# Substitutions in a minibinder against a bacterial 8-oxo-dGTP diphosphatase

Target, 8-oxo-dGTP diphosphatase: MAVKKRIEVAAAIIRHNGKILITERPDGTHLEGLWEFPGGKKEKGESLDECIKREIREELGVQVNPLKLLVNVTHEYETKIVELYAFLCALAHGIPVPLEGQRMQWVDPEELSLFRFPPPDQQIIEVLYNGT

Starting minibinder: NKEELRDAYNFLQKALAELKEAYKKRPPSPPDEFAETQAKLFIQAARKGLIGESAFKRVLEESELSRSRIKALIEAVEKELAKLAKEISQ

Predicted starting complex, target first:
């Protein structure tokens, strides 16, 4: 049996004025797209902080400060294993603009359960709801 | 505590009525592999009192929630209402 590919993904929980930023991509023929916390695949040789800053600048054109790791989530898909590292981030500079054609929304945390998220991001939301 | 359980029960009863009305108005949609897990996340938030009644109604009416996801929410809410009723009576 083939060993599944493992990828490391960093995600930013960007807080501003009590809201959290989420972005959406199309998902097949579903009317609802698939919402995500912005971020991306970590490249070899970079830290998770560097990955977050690079991805957020590329996707949204802003500078964020990663403040702390909120949760590390492992999710197994049919062909790959995703190691997701979600960081609480502060918006440091700029106004987010969706540079890759994605939809973007600032949402109250209480609204997150009504948006359609993939399983790793659902686990991030669960941690946010359990808070401490 | 039983006050929190009753608050969750009352919210979910009202949410169920809203979800059933929305289900009737929405066009058929394909199965959604995330529907059940998203519904469980909604129940978790509701039990913690994290969802406002008016915010729920507005988001439901303005959102793109598919009929398949609304169905999963209805089923999860119905199950949770029965569970809460039993917990409150104990």
């Amino acid at each position: 049996m083939a060993v599944k590919k493992r990828i490391e993904v960093a995600a930013a929980i960007i807080r501003h004025n009590g809201k959290i930023l989420i972005t959406e991509r199309p998902d097949g023929t579903h009317l609802e797209g698939l919402w995500e916390f912005p971020g991306g695949k970590k490249e070899k040789g970079e830290s998770l902080d560097e990955c977050i800053k690079r991805e957020i600048r590329e996707e949204l054109g802003v500078q964020v400060n990663p403040l702390k790791l909120l949760v590390n989530v492992t999710h197994e898909y049919e062909t790959k294993i995703v190691e997701l590292y979600a960081f609480l981030c502060a918006l440091a500079h700029g106004i987010p603009v969706p540079l890759e054609g994605q939809r973007m929304q600032w949402v109250d945390p209480e609204e997150l359960s009504l948006f359609r998220f993939p399983p790793p991001d659902q686990q991030i939301i669960e941690v946010l709801y359990n808070g401490t | 505590n039983k006050e929190e359980l009753r608050d969750a029960y009352n919210f979910l009863q009202k949410a169920l009525a809203e979800l059933k009305e929305a289900y009737k108005k929405r066009p058929p949609s394909p199965p959604d592999e995330f529907a059940e897990t998203q519904a469980k996340l909604f129940i978790q938030a509701a039990r913690k009192g994290l969802i406002g009644e008016s915010a729920f109604k507005r988001v439901l009416e303005e959102s793109e929630l598919s009929r398949s996801r609304i169905k999963a929410l209805i089923e999860a809410v119905e199950k949770e209402l029965a569970k809460l009723a039993k917990e409150i009576s104990q």

All structures and effects on binding described here came from computational predictions of the complex, and none was measured.

## Step 1: R69P

In the starting design, the first parent, Arg69 of helix 4 lay against target Glu32 and Arg116 and formed a salt bridge with Glu32. With R69P, the binder was predicted to bind far more weakly, and the parent was kept. The variant could not be placed reliably on the target. Proline removed the positive charge and, lacking a backbone NH, may also have disturbed the helix.

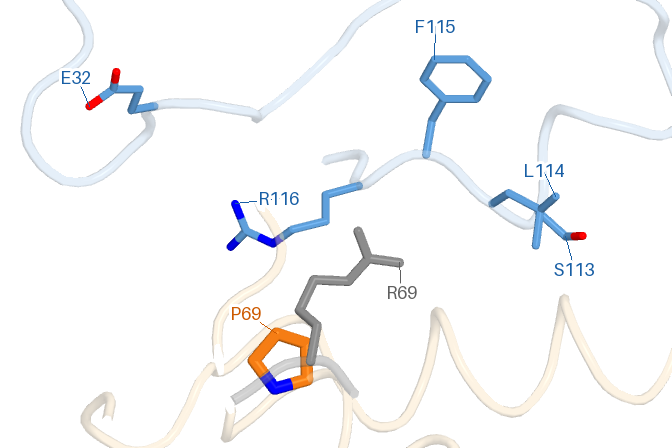
R69P near target Glu32 and Arg116, with the old side chain in gray, the new one in orange and target residues in blue. Throughout, dashed lines are the polar contacts of just the one model drawn; the discussion ignores those that don't recur across predictions.

## Step 2: R69H

R69H put an imidazole in place of the same arginine, the partner of target Glu32. This was expected to hurt badly and was not kept. Again no trustworthy binding mode emerged. Histidine is shorter and mostly uncharged at neutral pH, so it was probably a poor stand-in for the salt bridge.

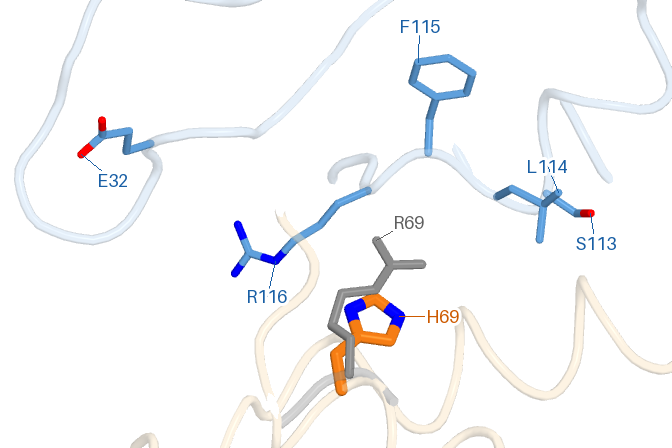
R69H with target Glu32 and residues Ser113 to Arg116.

## Step 3: R69Q

R69Q exchanged the arginine lying against target Glu32 and Arg116 for a neutral amide. Predicted binding was much weaker, so Arg69 stayed. The binder's position became uncertain. Glutamine is flexible, comfortable in helices and able to donate hydrogen bonds, which suggested that arginine's charge or extra reach was what mattered.

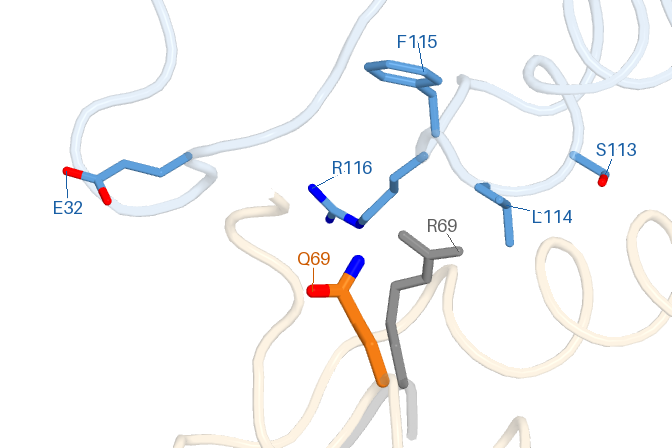
R69Q beside target Glu32, Leu114 and Arg116.

## Step 4: S66G

S66G removed the side chain of binder Ser66, a loop residue whose backbone was hydrogen-bonded to target Glu32. The variant was predicted to bind more weakly and was set aside. It had no well-defined pose. Glycine can make the same backbone bond in principle, so the cost may have come from a more mobile loop holding that bond less well.

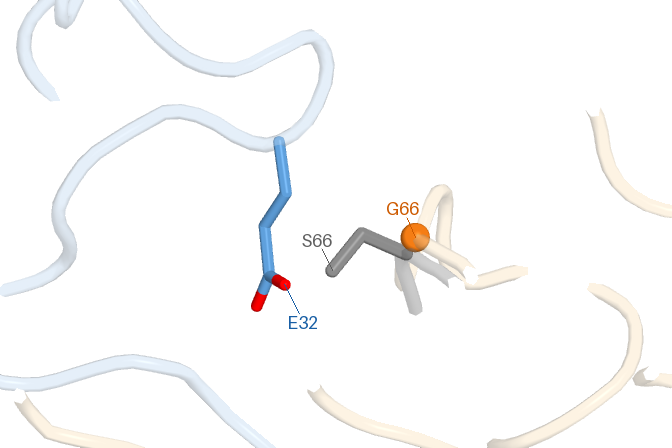
S66G and target Glu32.

## Step 5: L41F

L41F enlarged Leu41 in binder helix 2, which nestled among target Ser113, Gln122, Ile125, Glu126 and Tyr129. The substitution was expected to hurt severely, and leucine was retained. No dependable complex was obtained. Both side chains are hydrophobic, so shape was the likelier problem: a rigid ring may not have fitted a site so closely surrounded by target residues.

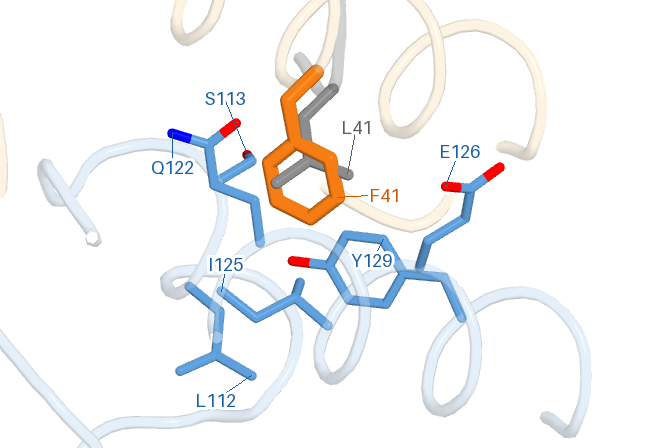
L41F among target Ser113, Gln122, Ile125, Glu126 and Tyr129.

## Step 6: R69L

R69L offered target Glu32 and Arg116 a hydrocarbon side chain where the binder's arginine had been. This design was predicted to bind far more weakly than the parent, which remained in place. Its orientation on the target was unresolved. Leucine suits a helix and might mimic arginine's aliphatic stem, but it has nothing to offer a carboxylate.

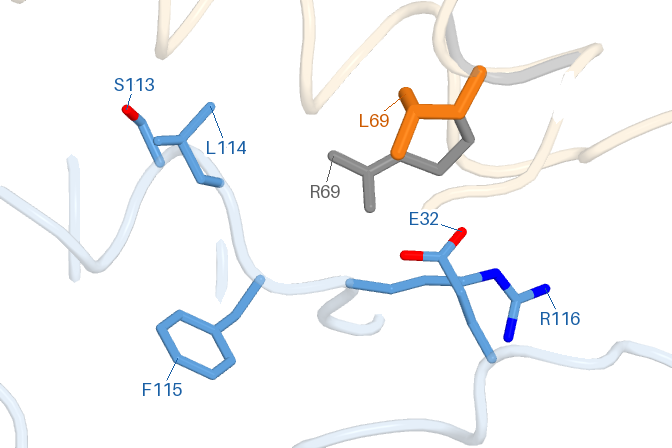
R69L laid onto the parent's pose, near target Glu32 and Arg116.

## Step 7: D32N

D32N neutralized binder Asp32, a loop residue that touched target His30 and formed a salt bridge with target Arg116, while sitting close to the like charge of target Glu32. A large loss of binding was predicted, and the aspartate stayed. The variant found no convincing pose. Asparagine is nearly the same size, so the attraction to Arg116 was apparently worth more than any relief from repulsion.

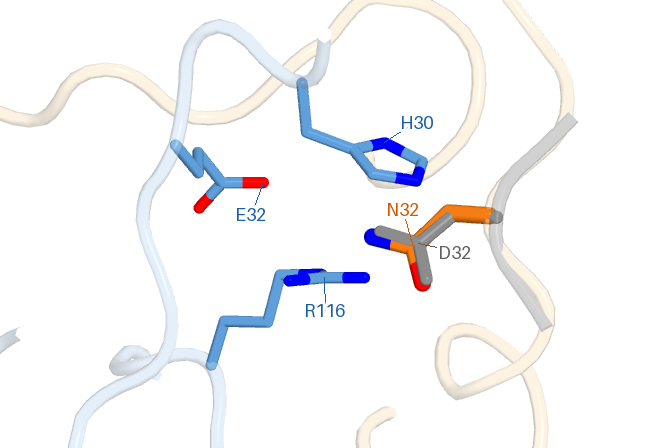
D32N laid onto the parent's pose, with target His30, Glu32 and Arg116.

## Step 8: F42N

Phe42 in binder helix 2 rested on target Leu114, and F42N made it small and polar. This was expected to hurt greatly and was not carried forward. The complex could no longer be modelled with confidence. An amide would cover the leucine poorly, and asparagine's low helix propensity may have added to the cost.

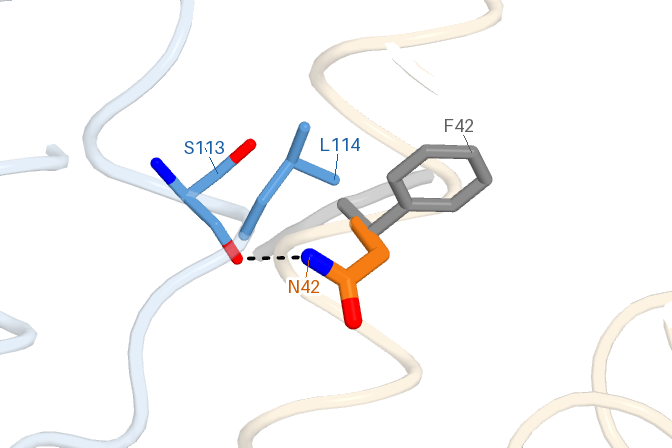
F42N next to target Ser113 and Leu114.

## Step 9: Q38V

Q38V replaced Gln38 of binder helix 2, which hydrogen-bonded to the target backbone at Ser113 and Phe115 and also bonded to and lay against Gln122. The binder was predicted to bind much more weakly, so the parent stood. No reliable arrangement of the two chains was found. Valine is short and cannot hydrogen-bond through its side chain, so it probably left those target groups without a partner.

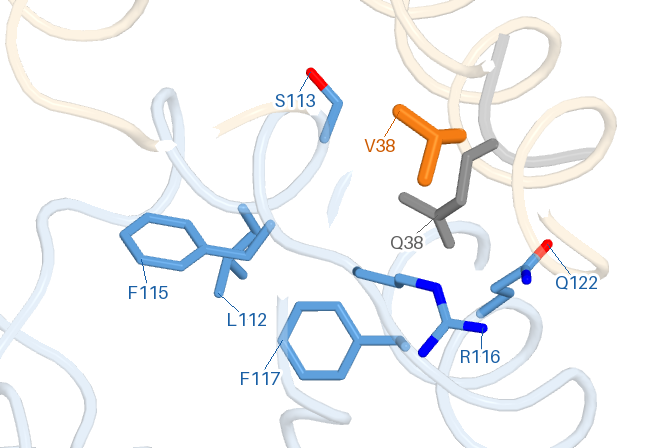
Q38V laid onto the parent's pose, with target Ser113, Phe115 and Gln122.

## Step 10: A45E

A45E introduced a longer, acidic side chain in binder helix 2, where Ala45 sat against target Tyr129. Modelled binding was far weaker, and the substitution was dropped. The pose was again in doubt. A contact close enough for a methyl group may have left little room for glutamate, and partly burying its charge would also have been costly.

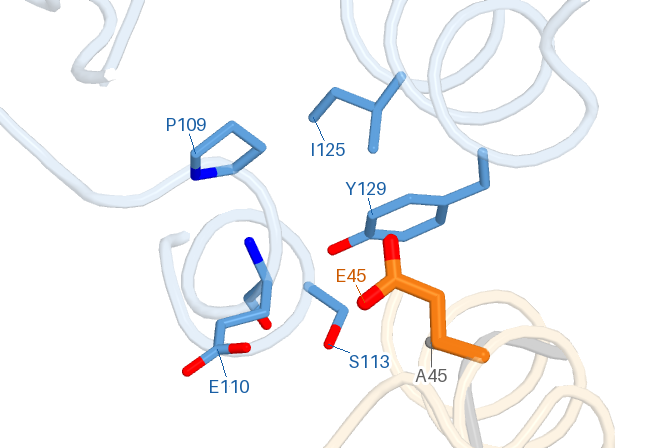
A45E laid onto the parent's pose, near target Glu110, Ile125 and Tyr129.

## Step 11: R69F

R69F put an aromatic ring at the position where the binder's arginine met target Glu32 and Arg116. It was expected to hurt considerably, leaving the starting design as the parent. The variant did not settle into a credible pose. Any stacking against Arg116 apparently failed to make up for the lost charge pair with Glu32.

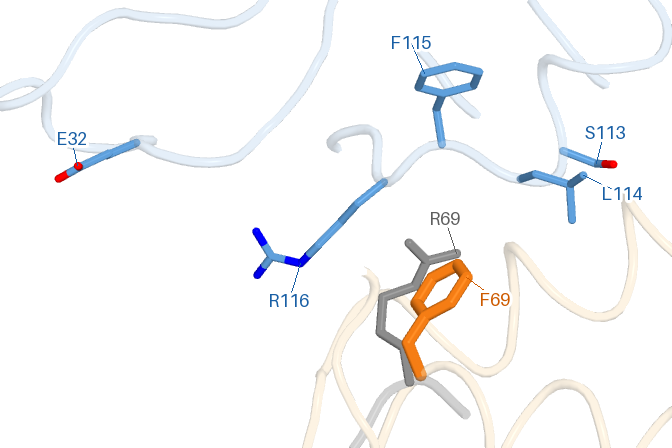
R69F with target Glu32, Phe115 and Arg116.

## Step 12: T37G

T37G removed the side chain of Thr37 in binder helix 2, which had a hydrogen bond to target Gln122. The variant was predicted to bind more tightly and became the new parent.

Gly37 only grazed Gln122. Binder Gln38 gained contact with target Phe117, and binder Lys48 came to lie on Tyr129 while losing its hydrogen bond to Asn130. Binder Leu41 lost touch with Ser113. These shifts suggested that removing the branched threonine let the helix settle differently, to a benefit greater than the lost bonds and glycine's usual cost in a helix.

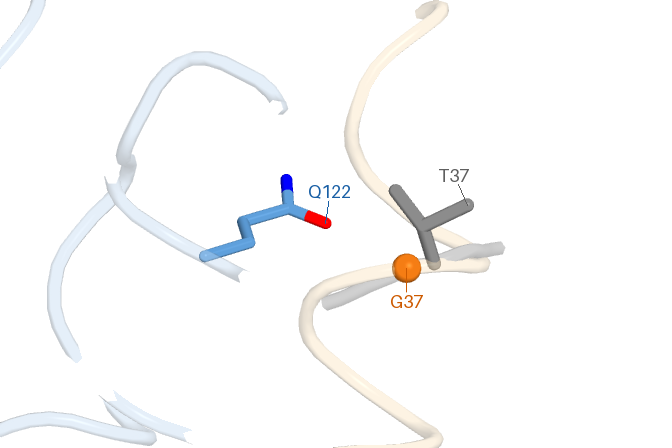
T37G and target Gln122.

## Step 13: R69A

R69A shortened binder Arg69 to a methyl group. In the new parent, the arginine kept its contacts with target Glu32 and Arg116 and also hydrogen-bonded to the backbone of Leu114. The substitution was expected to hurt, and the T37G parent was kept.

Ala69 made no lasting contact with the target. Binder Leu65 picked up target Leu114, while binder Asp32 drew away from target His30 and Glu32. Like the other replacements here, alanine lacked a long, positively charged side chain, the simplest explanation for all these losses. The drop was smaller this time, but the different parent prevented ranking alanine above the others.

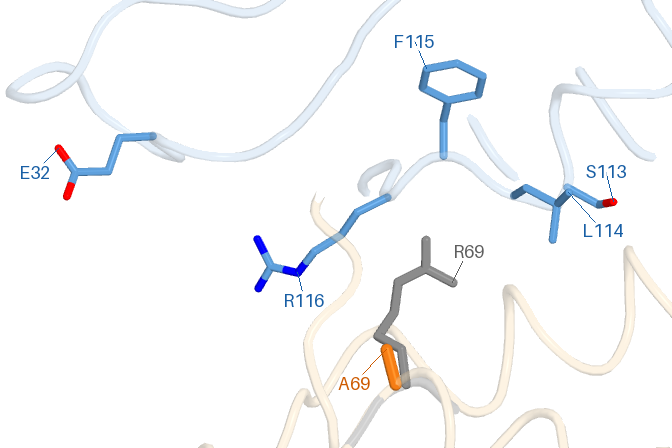
R69A near target Glu32, Leu114 and Arg116.

## Step 14: E62R

E62R reversed the charge of Glu62 in binder helix 3, which had no persistent contact with the target. Tighter binding was predicted, and the substitution joined T37G in the parent.

Arg62 formed a salt bridge with target Glu111 and lay against Phe115, and binder Leu41 regained its contact with Ser113. The gain probably came from replacing an acid near an acidic part of the target with a complementary side chain long enough to reach it.

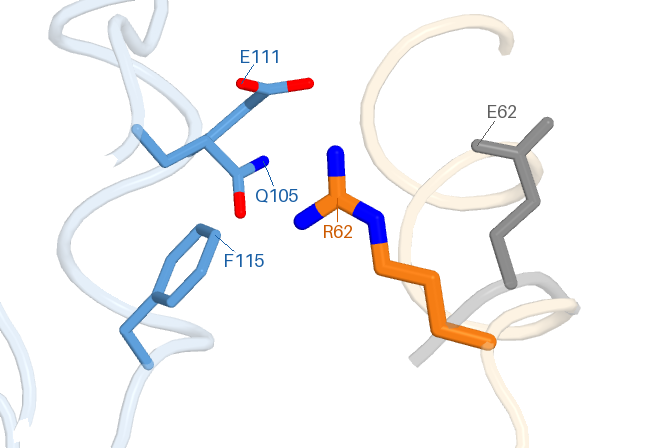
E62R with target Gln105, Glu111 and Phe115.

## Step 15: L65P

L65P altered a residue in the loop between binder helices 3 and 4, where Leu65 only brushed target Glu32 and Leu114. It was expected to help and was carried forward with T37G and E62R.

Pro65 itself made only a glancing contact with Glu32. Elsewhere, binder Arg62 gained a hydrogen bond to target Gln105, and binder Asp32 lost contact with His30. Proline's own contacts did not explain the improvement, though it may have stiffened the loop in a shape suited to the target.

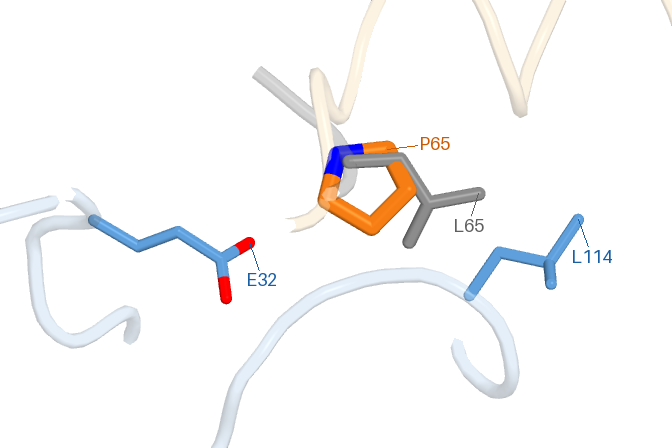
L65P beside target Glu32 and Leu114.

## Step 16: F34Y

F34Y added a hydroxyl to Phe34 of binder helix 2. Its ring sat among target Leu34, Arg116, Pro118 and Pro119, and its backbone hydrogen-bonded to Gln122. Predicted binding was essentially unchanged, so the parent kept phenylalanine. Tyr34 reproduced all of these contacts. The ring appeared to do the work, with the hydroxyl accommodated but finding no new partner.

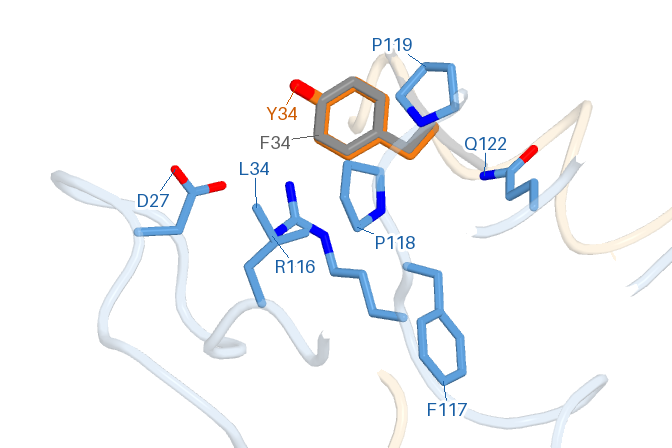
F34Y among target Leu34, Arg116, Pro118, Pro119 and Gln122.

## Step 17: I51W

I51W enlarged Ile51, in the loop after binder helix 2, which had only marginal contact with target Glu110 and Leu114. This design was predicted to bind more tightly and took over as the parent.

Trp51 lay against Glu110, Glu111 and Leu114. Binder Phe42 gained contact with target Ser113, binder Ser63 met Leu114, and binder Glu64 formed a salt bridge with Arg103, while binder Val59 lost contact with Phe115. The broad indole probably filled space that isoleucine could not, covering the leucine and the aliphatic parts of the glutamates.

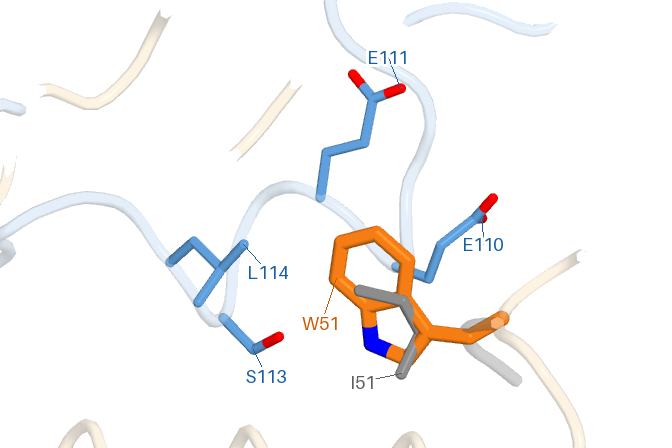
I51W with target Glu110, Glu111, Ser113 and Leu114.

## Step 18: F34Y

F34Y was made again, now in the parent carrying Trp51, where binder Phe34 still touched target Leu34, Arg116, Pro118 and Pro119. It was expected neither to help nor to hurt appreciably and was not adopted. Tyrosine preserved the ring contacts and the backbone bond to Gln122. The salt bridge from binder Glu64 to target Arg103 disappeared with little apparent cost, suggesting that it contributed little.

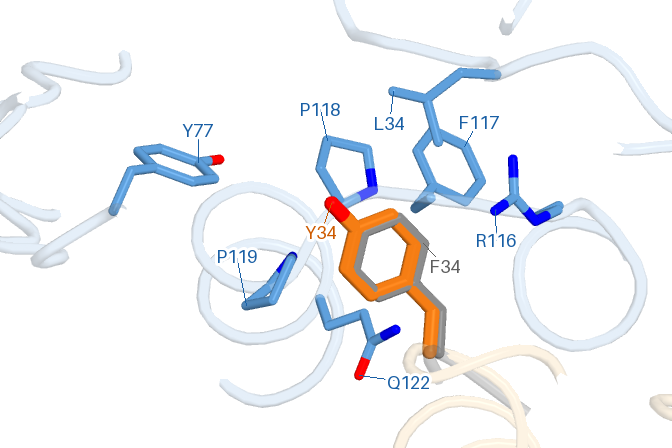
F34Y with target Leu34, Tyr77, Arg116, Pro118 and Pro119.

## The final design

The best design carried T37G+I51W+E62R+L65P. It was predicted to bind far more tightly than the starting minibinder, and its interface was modelled with confidence.

Final sequence: NKEELRDAYNFLQKALAELKEAYKKRPPSPPDEFAEGQAKLFIQAARKGLWGESAFKRVLERSEPSRSRIKALIEAVEKELAKLAKEISQ

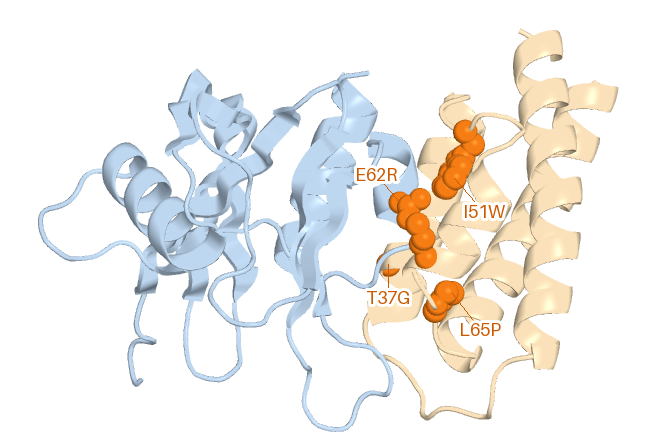
The final complex, with the target in pale blue, the binder in pale orange and the side chains that differ from the start as orange spheres.

## What the predictions favored against this target

The predictions favored complementary charges at the target's loops: binder Arg69 facing target Glu32, and binder Asp32 facing target Arg116. Every replacement tried at these positions was expected to hurt. A further arginine at binder position 62 was favored over glutamate, pairing with target Glu111 and reaching Gln105.

Along binder helix 2, they favored a close fit: Gln38 bonding to the target backbone and Gln122, Leu41 against Gln122, Ile125 and Glu126, and a small Ala45 against Tyr129. Glycine was preferred to threonine at position 37, despite the lost hydrogen bond. At position 34, phenylalanine and tyrosine served about equally well against target Pro118 and Pro119.

Target Leu114 was best met by large hydrophobic side chains, notably binder Phe42 and Trp51, with Phe56, Val59 and Leu73 also contacting it in the final model. In the loop facing target Glu32, Pro65 and Ser66 were favored, perhaps because both limited its flexibility.

The changes to avoid, by these predictions, were removing the charge at binder positions 32 or 69, putting valine at 38, an aromatic ring at 41, a small polar residue at 42 or an acid at 45, and placing glycine at 66. The predicted gains came instead from trimming position 37 and from positions 51, 62 and 65, which had scarcely engaged the target before they were changed.